A tryptophan, the only one in the binding site, lay in a helix of the target, a KilA-N domain-containing protein from Halopseudomonas. The rest of the site mixed hydrophobic, polar and charged side chains, and a 92-residue minibinder faced it with its second and third helices.

Target sequence: MTNTNIITRDYNGNVFHFREDGYFNMTKATKAFGKQLINFWSNVSTTEYILELAAAVDTHWNPNVFSNRLERVQAARSLLTNSFQGRAGGTWGHPKLAVFFARWLDIKFAVFCDMVIDDILNKKAELTITKPEESAVMASL

Starting binder sequence: MSEDDRAFEAFLRSLSPRAQRVFRQFWQDYQDEREAQPEDASDAEREREDEQFMDGVYAQYENLNGGRLNAEERQILEAFRQFIRALRRLNQ

Computed backbone of the complex, before any changes:
């Protein structure tokens, strides 16, 4: 797995887990709202969204290599999530998927997740920008 | 490899390569949800969550395969449900 620290935030008395790259633990969030993640994956709107998102985030995405729609959707899922077992386990979703997913749970929670992810990613971008000579050199090359 | 993973691989061997890839994802989803269950969940709550998980697997499979399941597909899905039930009883 990537060498990424776990960032925690409280919402309504529950602790939610984020990574420094903005990935969000969907499994633990689903459980906190008394739902099962399999039902998110079963929604037609979810399959439509992740197929479009896969194409938007990966220039090498090629849906035509898959023989049927189920395999294509599972491949898009695999591009947009990381799943593993253990203490930091569960399914972790790409930032853009995580906000869409959070709307399925609760609209106010989705706003909270969007703000947290934005803060995480802006602080990361800030650290990169605070060394402008290194960043400018990489960009000008 | 865990004993549960070994049992799942035995279940998989009777399926086509395409079905094997599909059911590996469902297996990962199941393990993910099982690890997220509270440690103090009752046996009845665990059983109900397992059955609801399988209902979701049926729905996903059916929706992504054109809204129909033929008899063979239905048999495979039911075999997976029975596998989940047997696994849970062994681990109680």
């Amino acid at each position: 797995m990537t060498n990424t620290n776990i960032i925690t935030r409280d919402y309504n008395g529950n602790v939610f887990h984020f990574r420094e790259d903005g990935y969000f633990n969907m499994t633990k969030a689903t459980k906190a709202f008394g739902k099962q993640l399999i039902n998110f994956w079963s929604n037609v709107s979810t399959t439509e969204y992740i197929l479009e998102l896969a194409a938007a985030v990966d220039t090498h995405w090629n849906p035509n290599v898959f023989s049927n729609r189920l395999e294509r959707v599972q491949a898009a899922r695999s591009l947009l999530t990381n799943s593993f077992q253990g203490r930091a386990g569960g399914t972790w979703g790409h930032p853009k998927l995580a906000v869409f997913f959070a709307r399925w749970l609760d609209i106010k929670f989705a706003v909270f997740c969007d703000m947290v992810i934005d803060d995480i990613l802006n602080k990361k971008a800030e650290l990169t920008i605070t060394k402008p000579e290194e960043s400018a050199v990489m960009a000008s090359l | 490899m865990s004993e549960d993973d070994r049992a799942f691989e035995a279940f998989l061997r009777s399926l086509s390569p395409r079905a094997q890839r599909v059911f590996r994802q469902f297996w990962q989803d199941y393990q993910d949800e099982r690890e997220a269950q509270p440690e103090d969940a009752s046996d009845a709550e665990r059983e109900r969550e397992d059955e609801q998980f399988m209902d979701g697997v049926y729905a996903q499979y059916e929706n992504l395969n054109g809204g129909r399941l033929n008899a063979e597909e239905r048999q495979i899905l039911e075999a997976f449900r029975q596998f989940i039930r047997a696994l849970r009883r062994l681990n109680q």

All structures and effects on binding were computed with a model, not measured. Each step was made on, and compared with, the best design so far, termed the baseline. Target residues are labelled as such, and all others belong to the binder.

## Step 1: E33R and P38F

E33, in helix 2, hydrogen-bonded to target Q36 and the backbone of target L37 and I38, whereas loop residue P38 had no stable contact. The paired substitution ranked lower. F38 reached target K31, but R33 merely rested against target Q36. Loss of the glutamate's hydrogen bonds was a plausible cause.

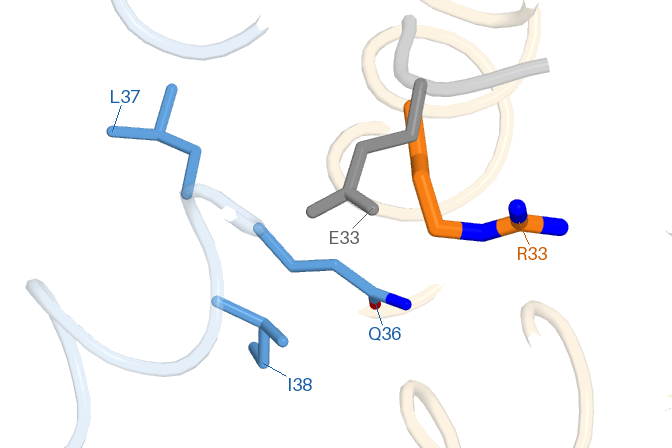
E33R beside target Q36, L37 and I38, with the old side chain in gray, the new one in orange and target residues in blue. Each close-up shows one of several predicted models, with close polar atoms joined by dashes; some don't hold up in repeat predictions, and the text doesn't count them.

## Step 2: Q52L

Q52, in helix 3, only grazed target Q36. Leucine here was predicted to weaken binding. Its contact was equally marginal, and E33 lost its hydrogen bond to target Q36, suggesting that a nonpolar residue gained little at this edge and disturbed its polar neighbors.

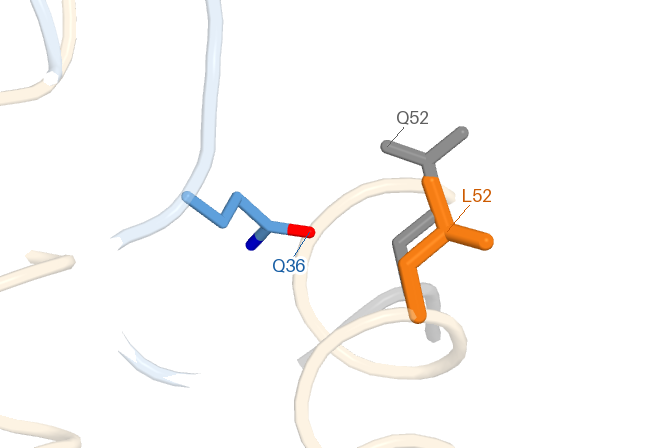
Q52L beside target Q36.

## Step 3: F26R, E49Q and L64E

F26 brushed target Q74, and E49 formed a salt bridge with target K31. L64, in helix 3, nestled among target T47, R69, L70 and V73. The calculation disfavored the combination. R26 lay near the positive charge of target R77, Q49 lacked the salt bridge, and E64 placed a carboxylate against hydrophobic target L70 and V73. Any of these could have been responsible.

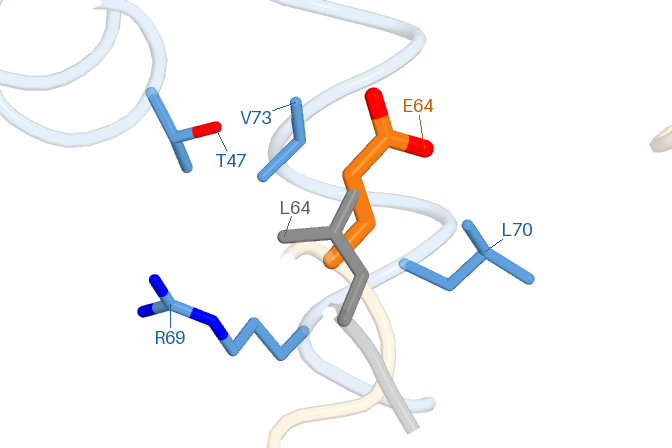
L64E with target T47, R69, L70 and V73.

## Step 4: R21K, Q52Y and A59N

R21, in helix 2, formed a salt bridge with target E71, while Q52 and A59 skimmed target Q36 and S42, respectively. This variant ranked lower. K21 touched target E71 without the ion pair, and Y61 left target L70. New contacts, including a hydrogen bond from Y52 to target N39, apparently did not compensate.

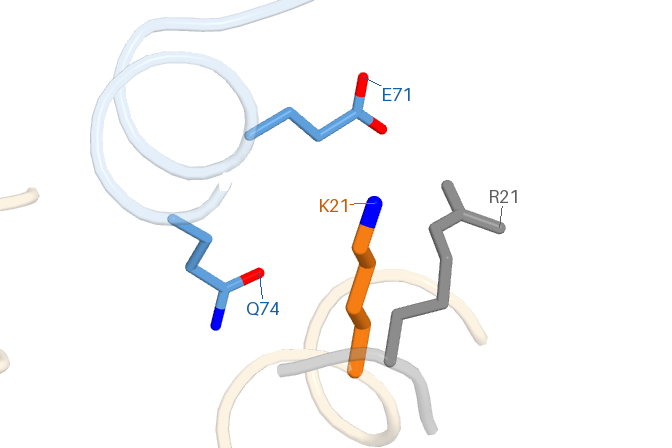
R21K near target E71 and Q74.

## Step 5: R18Y and E35P

At opposite ends of helix 2, R18 paired with target E71, and E35 contacted target Q85 and the backbone of target G86. The substitutions were predicted to be deleterious. Y18 settled against target N68 and L70, but P35 made no lasting contact. Proline may also have distorted the helix, since Q28 and D32 both lost packing.

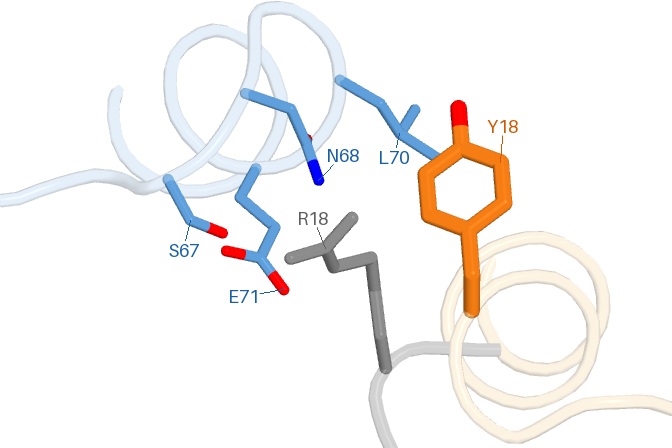
R18Y with target S67, N68, L70 and E71.

## Step 6: V22A

V22, in helix 2, lay against target L70. Alanine was favored by the calculation, and V22A entered the baseline. The backbone of A22 now hydrogen-bonded to target Q74. The smaller side chain may have allowed a closer approach, and alanine also suits a helix better than β-branched valine.

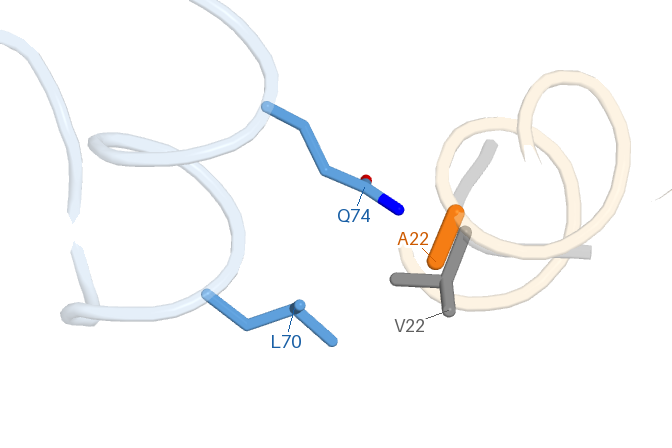
V22A near target L70 and Q74.

## Step 7: Q31H

Q31, in helix 2, hydrogen-bonded to target loop residue Q85. Histidine was predicted to be neutral and was not retained. H31 preserved the bond and leaned on the same residue, so the two polar side chains appeared interchangeable.

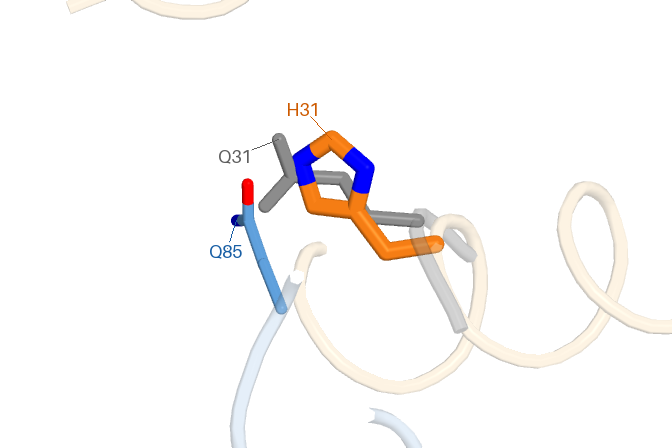
Q31H beside target Q85.

## Step 8: R21I and D32L

R21 held its salt bridge to target E71, while D32 touched target G90 and hydrogen-bonded to target T91. Replacing both was predicted to strengthen binding, and the pair joined the baseline. I21 lay across target L70, E71 and Q74, and L32 covered target Q85 and G90. Nonpolar burial probably outweighed the lost polar bonds, which included that of A22, although neither substitution was tested alone.

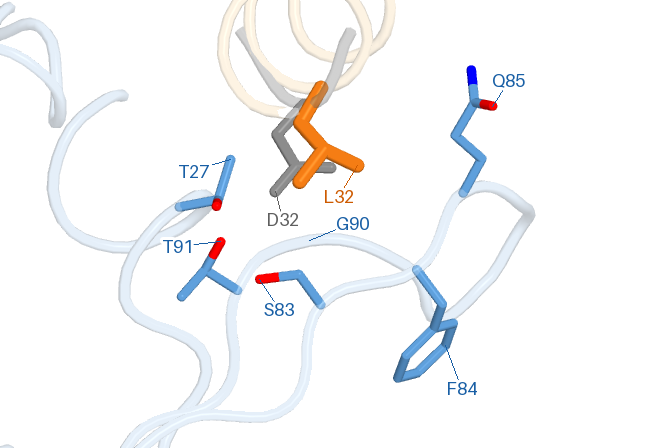
D32L with target S83, Q85, G90 and T91.

## Step 9: F26L and E33W

In this baseline, F26 made glancing contact with target I38, and E33 rested on target Q36. The variant ranked far lower. The binder could no longer be placed reliably on the target, leaving no contacts to interpret. Tryptophan may have been too bulky, or F26 may have supported the binder's fold.

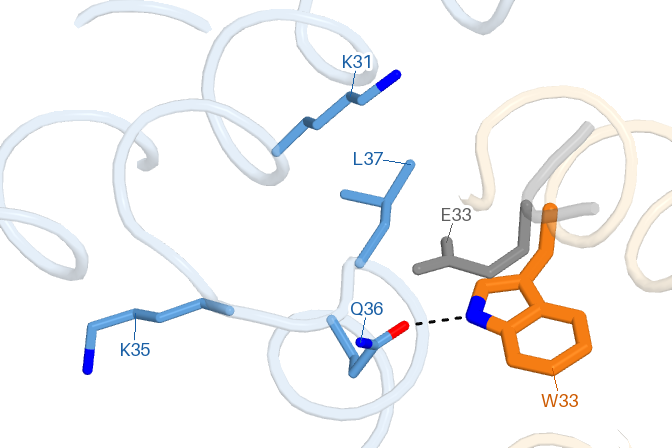
E33W with target K31, K35, Q36 and L37.

## Step 10: Q28L, Q60Y and N65L

Q28 hydrogen-bonded to the backbone of target S83, in a strand. In helix 3, Q60 lay against the tryptophan, target W41, and target S42, while N65 scarcely reached target L70. The set was predicted to be beneficial, and all three were carried forward.

L28 packed against target S83 and Q85. Y60 spanned target I38, W41 and S42 and hydrogen-bonded to target Q74 and R77, whereas L65 stayed peripheral. Broader packing was a likely explanation, but this step could not apportion the credit.

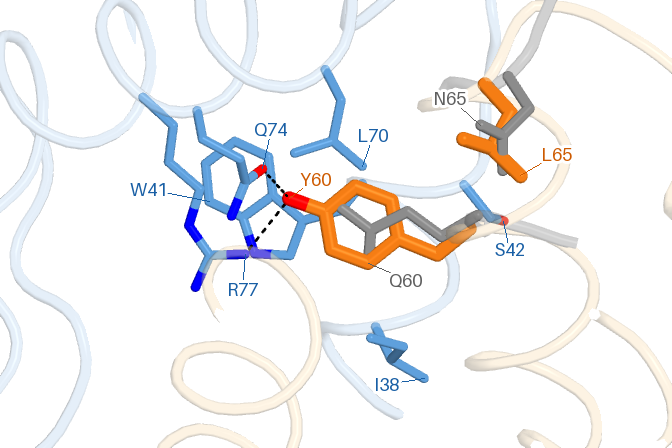
Q60Y and N65L with target I38, W41, S42, L70, Q74 and R77.

## Step 11: A59P

A59, in helix 3, lightly touched target S42. Proline left the ranking essentially unchanged and was not kept. P59 packed against target S42 while N63 ceased to, possibly an even exchange. The usual cost of proline in a helix was not evident.

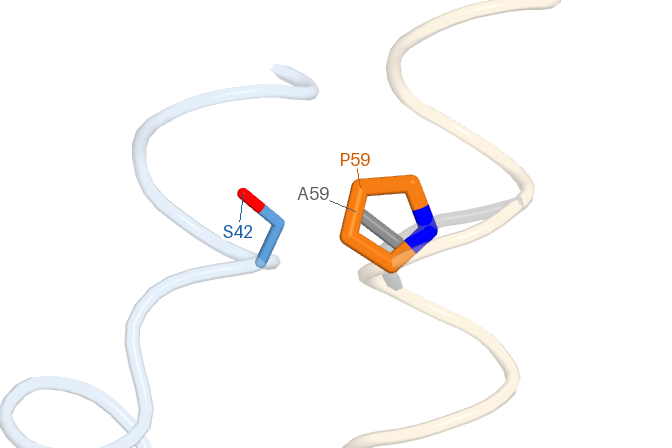
A59P beside target S42.

## Step 12: L32A and L65M

L32 covered target Q85 and G90, and L65 sat at the fringe of target R69 and L70. The pair was disfavored by the calculation. A32 reached only target G90, neighboring Q31 and E35 lost contacts with target Q85, and M65 remained marginal. This pattern suggested, without isolating it, a need for bulk at position 32.

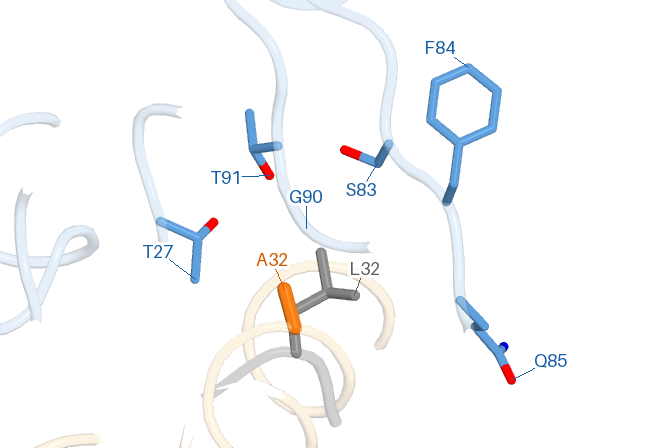
L32A with target S83, Q85, G90 and T91.

## Step 13: Q31E and Q52M

Q31 leaned on target Q85, and Q52 grazed target Q36. Weaker binding was predicted for the double substitution. Both new residues kept the same contacts, which therefore did not explain the result. Farther away, R18 and I21 lost some packing around target N68, L70 and E71.

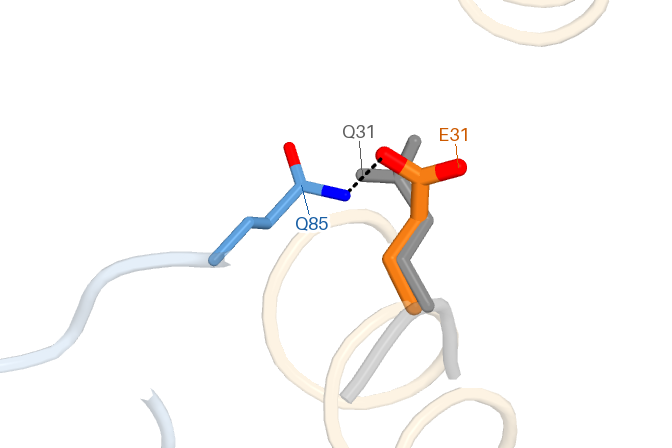
Q31E beside target Q85.

## Step 14: Q25R, E33S and A36V

Along helix 2, Q25 touched target R77 and A36 touched target K31. E33 formed a salt bridge with that lysine and also engaged target Q36 and L37. Together, the substitutions ranked lower. R25 gained a hydrogen bond to target S83 but brought its charge close to target R77, and S33 lost stable contact altogether. Repulsion and the missing glutamate probably outweighed the added packing of V36 against target T27.

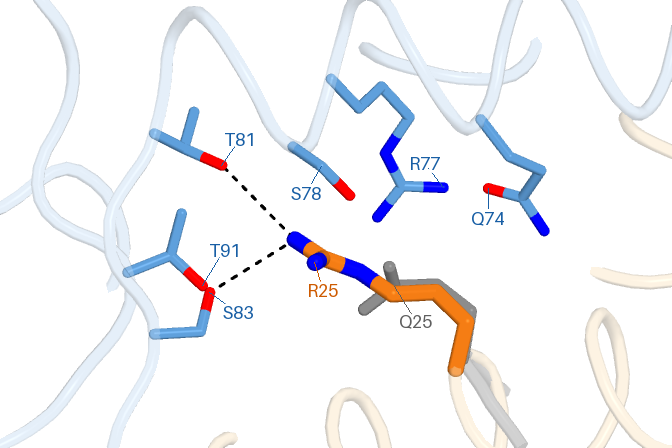
Q25R with target Q74, R77 and S83.

## Step 15: Y60Q

Y60, which covered target I38, W41 and S42 and hydrogen-bonded to target Q74 and R77, was returned to glutamine. The reversion was predicted to be neutral, and the baseline kept tyrosine. Q60 covered the same patch and bonded to the backbone of target S42. The tyrosine's hydrogen bonds thus seemed dispensable, and the gain in step 10 more likely came from Q28L, N65L or both.

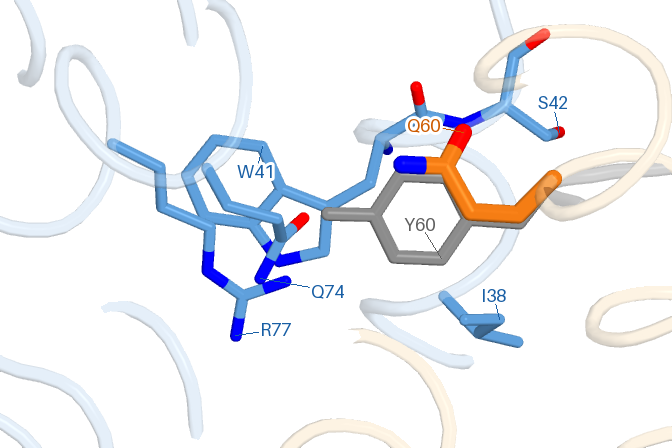
Y60Q with target I38, W41, S42, Q74 and R77.

## Step 16: R18E and E49N

R18 lay along target N68 and L70, and the backbone of E49 hydrogen-bonded to target Q36. The variant ranked about level with the baseline and was not adopted. E18 kept the packing and added a hydrogen bond to target N68, while N49 preserved the backbone bond. Neither contact appeared to depend on charge.

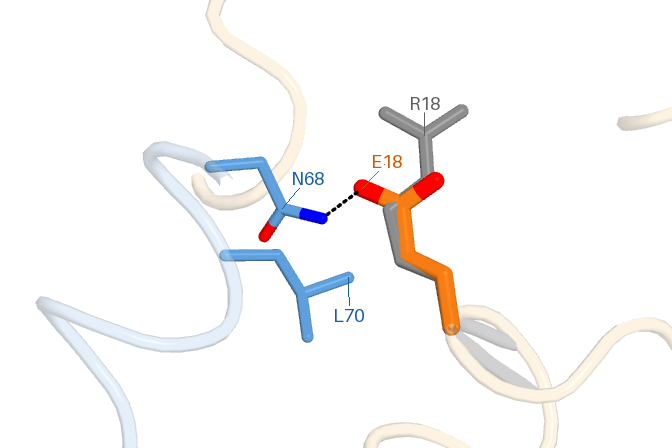
R18E near target N68 and L70.

## Step 17: Q52E

Q52 still made only slight contact with target Q36. The calculation neither favored nor disfavored glutamate, so glutamine stayed. E52 remained peripheral, although the backbone of F53 lost its bond to target Q36. Since variants carrying leucine, tyrosine or methionine had ranked lower, this position may prefer a strongly polar residue, though of those three only leucine was tested alone.

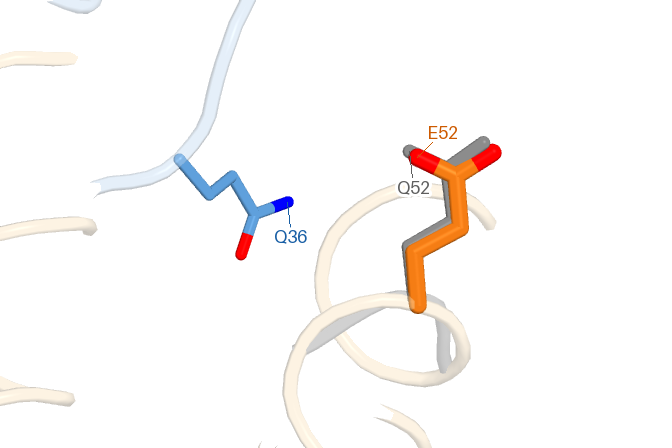
Q52E beside target Q36.

## Step 18: R18I, E49D and Y60H

R18 contacted target N68 and L70, E49 bonded through its backbone to target Q36, and Y60 occupied the patch around target W41. The combination was predicted to be neutral, leaving the baseline as it was. I18 met target L70 and E71, and D49 kept the backbone bond. H60 still covered target I38, W41 and S42 and hydrogen-bonded to the tryptophan's backbone. Preserved coverage probably accounted for the tolerance.

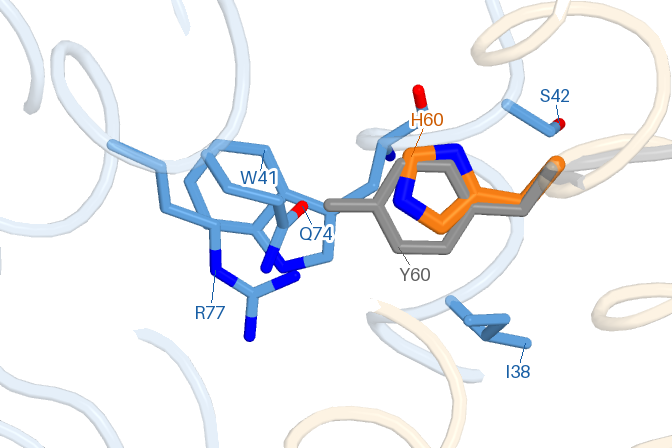
Y60H with target I38, W41, S42, Q74 and R77.

## Final design and the target's preferences

The best design was that of step 10, carrying R21I, V22A, Q28L, D32L, Q60Y and N65L. It ranked far higher than the start, and its interface was predicted with confidence.

Final binder sequence: MSEDDRAFEAFLRSLSPRAQIAFRQFWLDYQLEREAQPEDASDAEREREDEQFMDGVYAYYENLLGGRLNAEERQILEAFRQFIRALRRLNQ

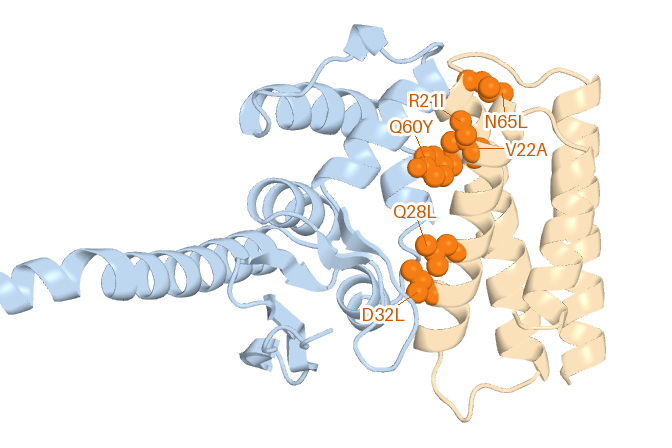
The final complex, with the target in pale blue, the binder in pale orange and side chains that differ from the start as orange spheres.

The predictions favored a more hydrophobic face on helix 2: isoleucine at 21 and a small alanine at 22 beside target L70, and leucines at 28 and 32 over target S83, Q85 and G90. Only the alanine's benefit was isolated. Acidic residues complemented this face, with D29 paired to target R77, E33 to target K31, and E35 hydrogen-bonded to the target loop at Q85 and G86.

On helix 3, F53 and V57 covered target I38, Y61 and L64 met target L70, and N63 supplied hydrogen bonds around target W41. Glutamine, tyrosine and histidine all appeared acceptable at position 60, and positions 18 and 49 tolerated varied side chains in the final background.

The predictions disfavored leucine at 52, as well as combinations that replaced E33, placed arginine near target R77, put a charge at 64, shortened L32 or introduced proline at 35. Overall, they favored added nonpolar packing along helix 2 with the acidic partners of target K31 and R77 left in place.